User: The target is an MCM AAA-lid domain-containing protein. Where does this 93-residue minibinder sit on it?

Target: MVPEALNDYITGAYVEMRKEARNSKNMTFTSARTLLAILRLSTALARLRLAEVVEKEDVNEAMRLMEMSKDSLNASQEHTRVQNITDQVFAVIRDMVAESGVRSVKMSDVRERCISKGFKPDNVDECVEEYEDLNVWQVNAAKTRLTFI

Starting design: SAEDELREGLERLREGLEGGEPPTDALERFMPVYWTAMAEEAERLEEAAEDGDDDDEDEFEEFERLEERYWREFMEVVDDAAERRRRRLRRAQ

A model of the two together, with the target as the first chain:
Amino acid sequence: MVPEALNDYITGAYVEMRKEARNSKNMTFTSARTLLAILRLSTALARLRLAEVVEKEDVNEAMRLMEMSKDSLNASQEHTRVQNITDQVFAVIRDMVAESGVRSVKMSDVRERCISKGFKPDNVDECVEEYEDLNVWQVNAAKTRLTFI
Amino acid sequence: SAEDELREGLERLREGLEGGEPPTDALERFMPVYWTAMAEEAERLEEAAEDGDDDDEDEFEEFERLEERYWREFMEVVDDAAERRRRRLRRAQ
């Protein structure tokens, strides 16, 4: 059971945690689910402490567990998101080559096409480097043309 | 699967708590497993929504149902562990 006196404490702590997530652009948790999770974790911690009433220390620990889980989840989601972006950029480049019928494309055309589809220049550079390391294509020394092997 | 990963995580949580592991340590191990599983389910449901003519209403309701089920199972593990701890303390008194 969460005392009414802790409701304001929990709400205030939640607002501060939400501000930090917004600043880091972490959009994984919704406000309602996050608040409910804090309440549920606080209750669980109190029960494991064999207490009938949730205390501030239970709420503080619940919030710490949420922050830790958020950091772990963000790392996992960021890795998957980056891989998905790289695969998407590769598909664009592959399609450009398929359209032309030539195994080579200008890097300026690759960048222009990818930017027009909403990718960032860093996304393109990361994809080109990764697949060059895998010997899927080669970039000339001037970095002006990409040629499929 | 996400459900298999969650089930395994809950079993490890139960074993840790029953074996006397501090609740904070056990939850630190469990919570990333839980949130990873829920993120996988959310991603799966979002992909299904983008591929179909679905309304976000069905996606939202299914996610809520899964979340509620997983929290219920989690609380069952917690309640069982708390009851076991209570019995130990009564015997010691």

Advisor: On a mostly helical surface, where the target's nonpolar Ala37, Leu41, Ala44, Leu45, Leu48 and Leu65 lie alongside its charged Arg33, Arg40, Arg47, Glu61 and Arg64. The binder meets it mainly with its second and third helices. All structures and binding changes here are computed predictions, not laboratory measurements.

User: Does the binder mutant E43R+M75F retain less affinity than the starting design?

Advisor: No, it is predicted to hold more, and both changes carry forward. On helix 3, Met75 rests against the target's Ala44 and Arg47; Phe75 also reaches Arg40 and Thr43. Binder position 43, on helix 2, makes no lasting contact either way. The ring's wider coverage is the likelier cause, though it isn't tested alone.

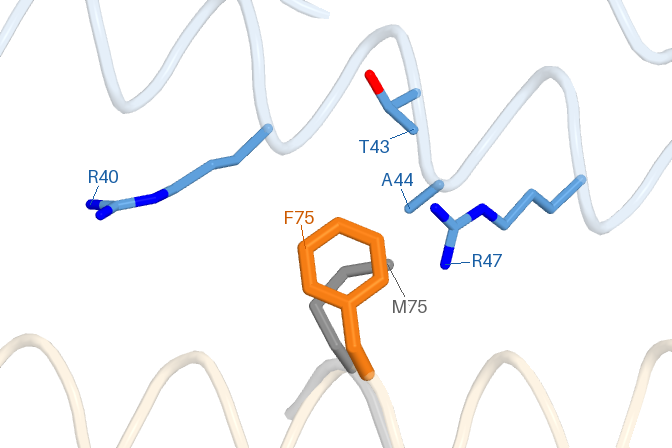
M75F is shown with the old side chain gray, the new one orange, and target Arg40, Thr43, Ala44 and Arg47 blue. These views use one predicted model apiece and draw its polar contacts as dashes; the discussion ignores those that don't recur across predictions.

User: Any binding penalty from E41I+L89R?

Advisor: None; the prediction is a bonus, and this becomes the best design so far. Near the end of helix 3, Leu89 only grazes the target's loop residue Leu50, whereas Arg89 lies against it, perhaps through its longer reach. Binder position 41 stays off the target, and either change could be responsible.

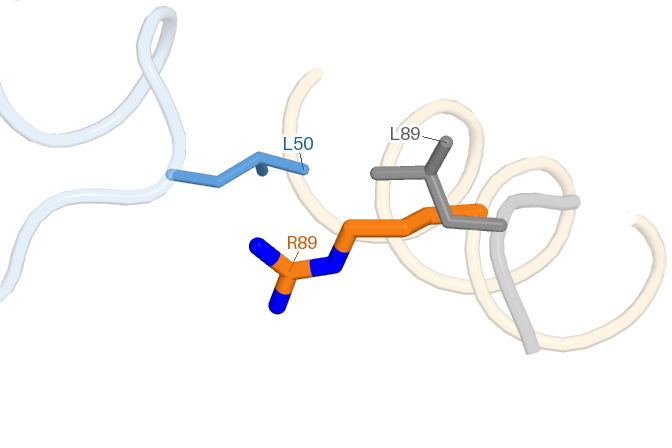
L89R is shown beside target Leu50.

User: If L17Y+W71Q were made, would binding suffer?

Advisor: Yes, predicted binding suffers badly. On helix 1, Tyr17 keeps leucine's contact with target Leu48. On helix 3, Trp71 covers the target's Ala37, Arg40 and Leu41, while Gln71 holds only Arg40, adding a hydrogen bond. That bond probably cannot replace a broad nonpolar ring.

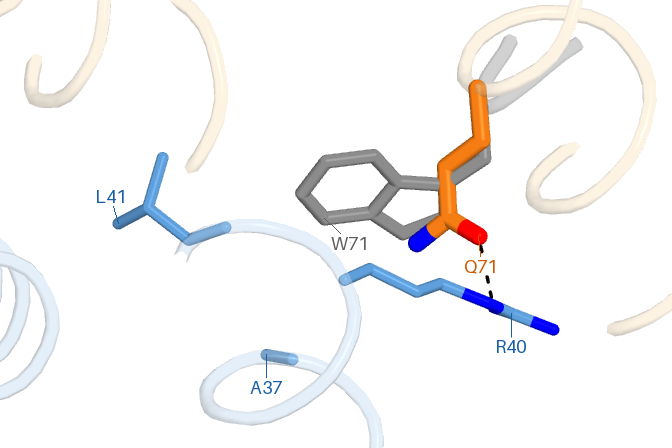
W71Q is shown with target Ala37, Arg40 and Leu41.

User: Good or bad for binding: L17W+F63A+A82V?

Advisor: Bad, as modelled. Trp17 still meets target Leu48, and Val82 on helix 3 presses on target Arg47 and Leu48, which alanine only brushed. But Ala63, earlier on that helix, loses phenylalanine's contacts with target Met27 and Arg33, and binder Leu27 leaves target Leu45. The losses may outweigh the gain.

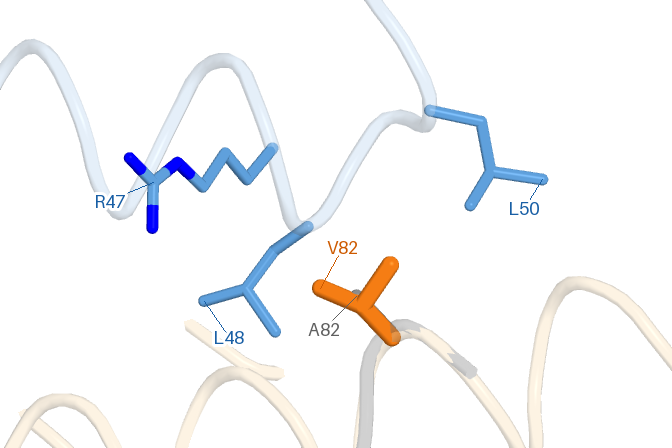
A82V is shown with target Arg47, Leu48 and Leu50.

User: Does the F63N+A82K mutant retain less affinity than the best design so far?

Advisor: Yes, it is predicted to retain less. Asn63 also lets go of target Met27 and Arg33, while Lys82 brings a positive charge against target Arg47. Both mutants lacking Phe63 fare worse, suggesting its ring matters, but both also alter binder position 82.

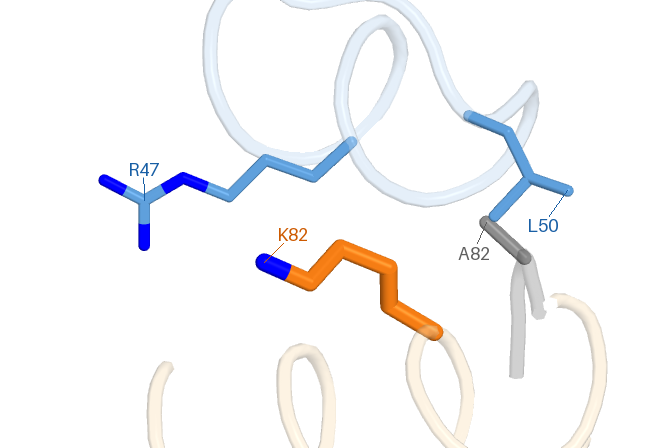
A82K is shown with target Arg47 and Leu50.

User: Any binding penalty from W71N+A82I?

Advisor: Yes, a large predicted penalty. This mutant cannot be placed reliably on the target, so its contacts offer no explanation. Losing Trp71's cover of target Ala37, Arg40 and Leu41 is a plausible cause, though the bulkier Ile82 may contribute.

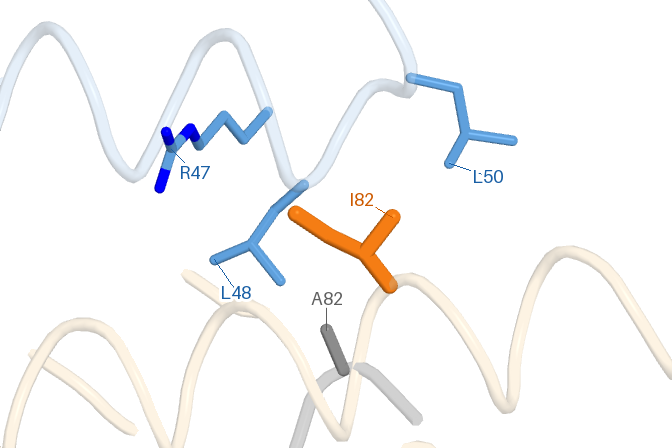
A82I is shown with target Arg47, Leu48 and Leu50.

User: Would binding suffer with T24K+L27Q?

Advisor: Yes, it is expected to. On helix 2, Lys24 touches target Glu61 as threonine did, without forming a salt bridge. Leu27 spans the target's Leu45 and Leu65, but Gln27 keeps only Leu45. A polar amide probably suits those leucines poorly.

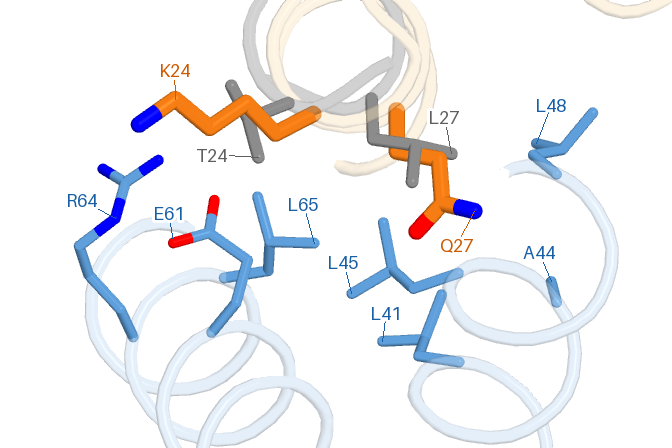
L27Q and T24K are shown with target residues including Leu45, Glu61 and Leu65.

User: Is L17M+M38L good or bad for binding?

Advisor: Bad, by prediction. On helix 2, Leu38 reaches target Phe29 and Arg33, where methionine had no steady partner. However, Met17 only skims target Leu48, binder Trp35 loses target Phe29 and Ala37, and binder Phe63 loses target Arg33. The new contacts may come at the expense of existing ones.

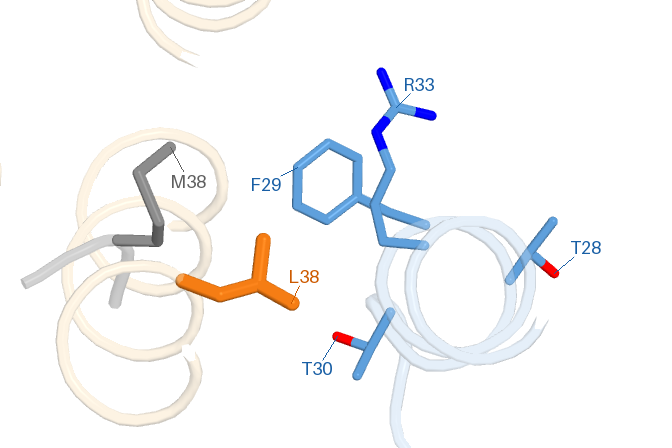
M38L is shown with target Thr28, Phe29, Thr30 and Arg33.

User: Does the L17I+M38D+A39K mutant retain less affinity?

Advisor: Yes, far less in the prediction. Asp38 gains a salt bridge to target Arg33, and Lys39 keeps alanine's contact with target Leu73. Meanwhile Ile17 comes away from target Leu48, and binder Trp35 from target Phe29. Lost nonpolar packing may matter, but the contacts don't clearly explain so large a drop.

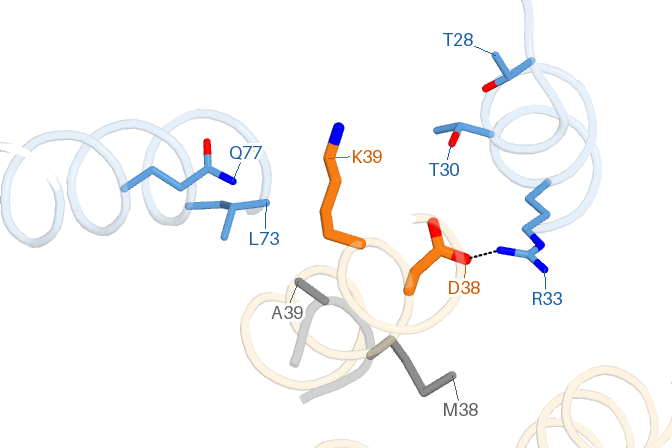
A39K and M38D are shown with target residues including Arg33, Leu73 and Gln77.

User: Any penalty from E67Y+W71E?

Advisor: Yes, a heavy one is predicted. On helix 3, Tyr67 trades glutamate's salt bridge with target Arg33 for simple packing. Glu71 forms a salt bridge with target Arg40 but abandons Ala37 and Leu41. Again, a polar link seems a poor substitute for tryptophan's surface.

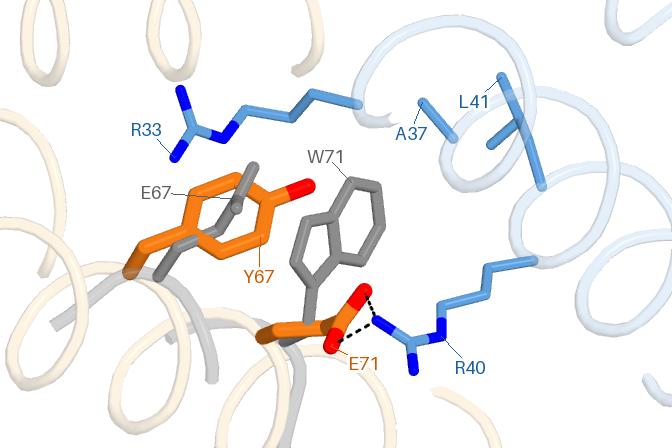
W71E and E67Y are shown with target Arg33, Ala37, Arg40 and Leu41.

User: If E59R+E67A were made, would binding suffer?

Advisor: No, predicted binding holds about steady, and the changes are not kept. Ala67 gives up the salt bridge to target Arg33, while Arg59 on helix 3 firms up a faint contact with target Met27. Binder Glu57 also pairs with target Arg18, and binder Phe60 meets target Tyr14 and Met17. Either the old bridge matters little or these gains offset it.

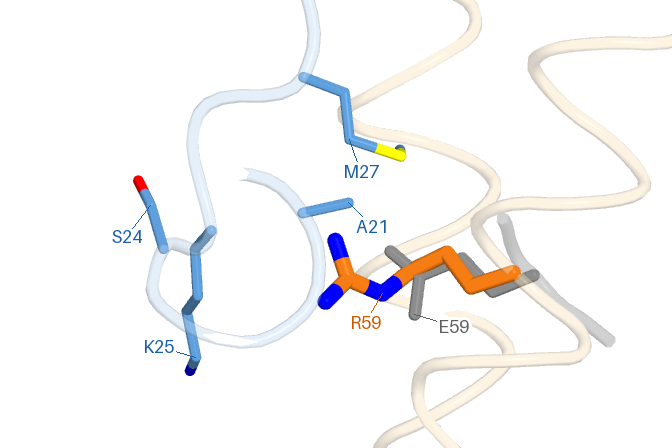
E59R is shown near target Ala21, Ser24, Lys25 and Met27, with the old binder laid onto the new pose.

User: Good or bad for binding: M38L+F75Y?

Advisor: Bad, as computed. Tyr75 keeps phenylalanine's contacts and adds a hydrogen bond to the backbone of target Arg40. Leu38 merely brushes target Phe29, and binder Leu17 loses target Leu48. Both mutants carrying M38L fare worse, so the hydroxyl cannot be singled out.

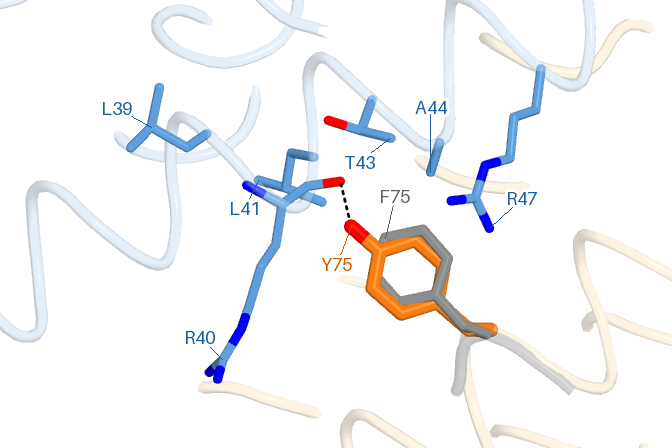
F75Y is shown with target residues including Arg40, Thr43, Ala44 and Arg47.

User: Does L17F+A39L+V78I leave less affinity than the best design so far?

Advisor: Yes, less is predicted. Leu39 still meets target Leu73, and Ile78 on helix 3 keeps valine's contacts with target Ala44 and Leu48. But Phe17 hardly reaches that leucine, and binder Pro23 loses it. Larger side chains may disturb the fit around it.

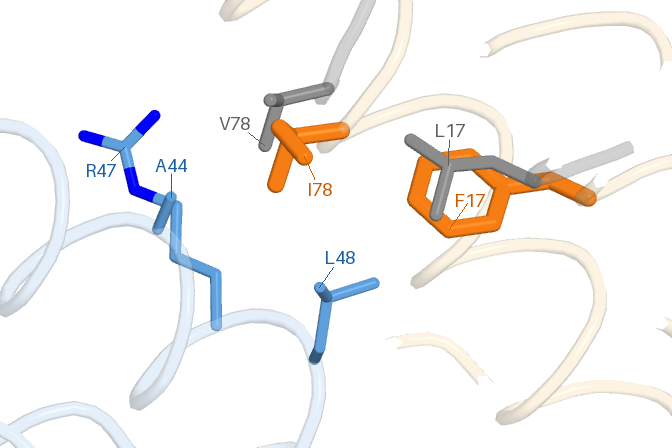
V78I and L17F are shown with target Ala44, Arg47 and Leu48.

User: Any binding penalty from T24S+W35Q+T36H?

Advisor: None; it's a predicted bonus, and all three helix 2 changes carry forward. Ser24 hydrogen-bonds to target Glu61, which threonine simply rested against. Gln35 keeps target Ser69 but sheds tryptophan's contacts with Phe29, Ala37 and Met66. His36 grazes target Leu73, like threonine, and also Ser76. The hydrogen bond may help, but the contacts don't fully explain the gain.

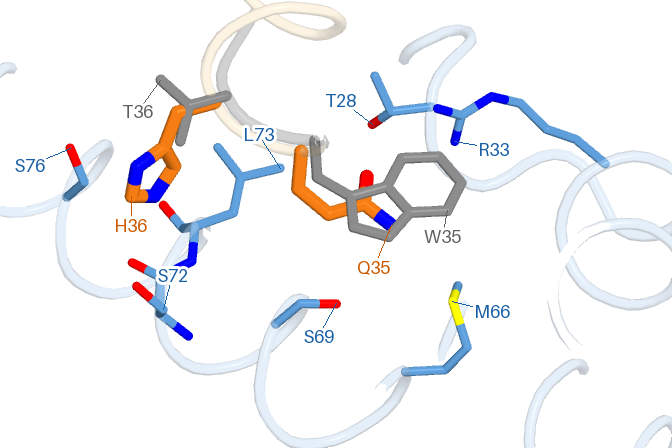
W35Q and T36H are shown with target residues including Met66, Ser69, Leu73 and Ser76.

User: Would binding suffer with E28Q+F74Q?

Advisor: Yes, severely in the prediction, which yields no trustworthy placement. Beforehand, Glu28 on helix 2 forms a salt bridge with target Arg64 and lies against Leu65 and Met68, while Phe74 on helix 3 covers target Ala44. Removing the charge, the ring or both could be responsible.

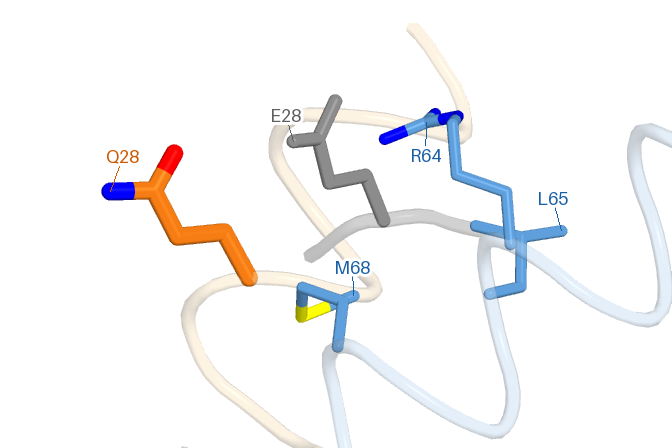
E28Q is shown with target Arg64, Leu65 and Met68, the mutant laid onto the earlier design's pose.

User: Good or bad for binding: H36N+A42L?

Advisor: Neither, as modelled, so the best design so far stands. On helix 2, Asn36 skims the target around Leu73 and Ser76 much as histidine did, and Leu42 just reaches target Phe29. Binder Gln35 loses target Ser69. These contacts probably contribute little.

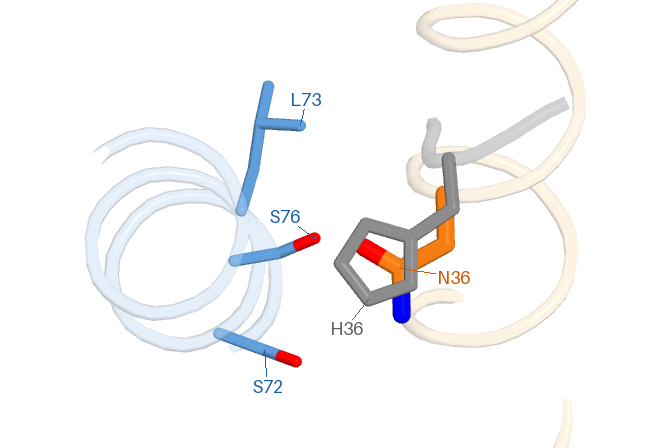
H36N is shown with target Ser72, Leu73 and Ser76.

User: Does the W71D+V78I+R89A mutant retain less affinity?

Advisor: Yes, it is predicted to retain far less. Asp71 forms a salt bridge with target Arg40 but loses Ala37 and Leu41. Ile78 adds target Arg47, Ala89 loses target Leu50, and binder Pro32 leaves target Met68. Every mutant replacing Trp71 falls sharply, making that change the main suspect, though it never appears alone.

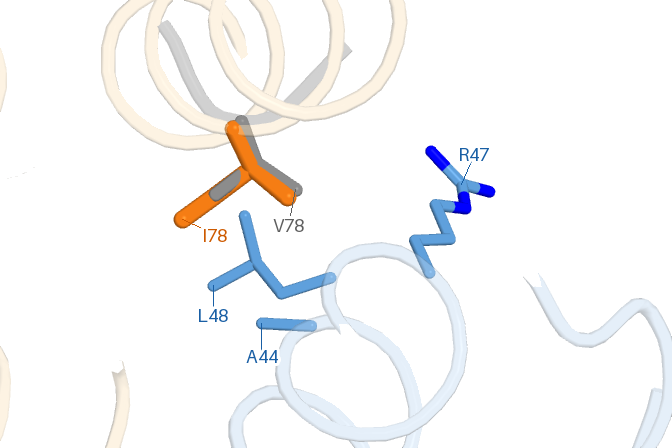
V78I is shown with target Ala44, Arg47 and Leu48.

User: Which design is best overall?

Advisor: The one carrying T24S+W35Q+T36H+E41I+E43R+M75F+L89R. It is predicted to bind far better than the start, with a confidently modelled interface.

Final design: SAEDELREGLERLREGLEGGEPPSDALERFMPVYQHAMAEIARRLEEAAEDGDDDDEDEFEEFERLEERYWREFFEVVDDAAERRRRRRRRAQ

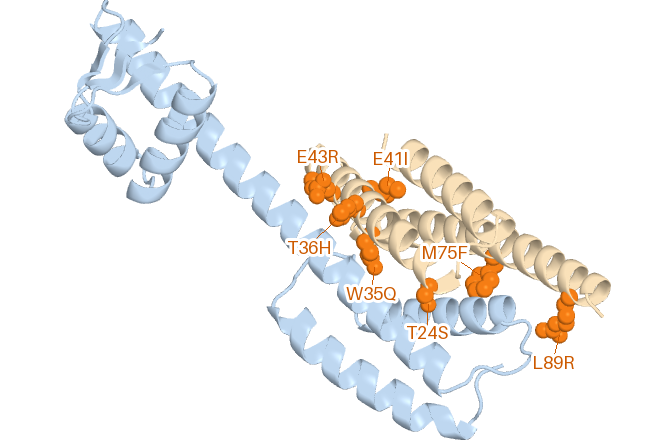
The final complex is shown with the target pale blue, the binder pale orange, and side chains that differ from the start as orange spheres.

User: What does this target want from a binder?

Advisor: The predictions favor a nonpolar core with polar partners around it, though the changes come in groups, so individual roles are inferred. On binder helix 3, they favor Trp71 over target Ala37, Arg40 and Leu41, with Phe74, Phe75 and Val78 around target Ala44. Binder Phe63 lies against target Arg33, and binder Arg89 reaches target Leu50.

Elsewhere, they favor binder Leu17 against target Leu48 and binder Leu27 across target Leu45 and Leu65. The preferred design pairs its Ser24, Glu28 and Asp79 with the target's Glu61, Arg64 and Arg47, respectively, and needs no aromatic ring at its position 35.

The predictions disfavor binders with polar replacements at 27, 71 or 74, no ring at 63, substitutes for Leu17 or Met38, or larger residues at 82. Above all, they favor keeping the broad ring at 71 over trading it for a hydrogen bond or salt bridge to the target's Arg40.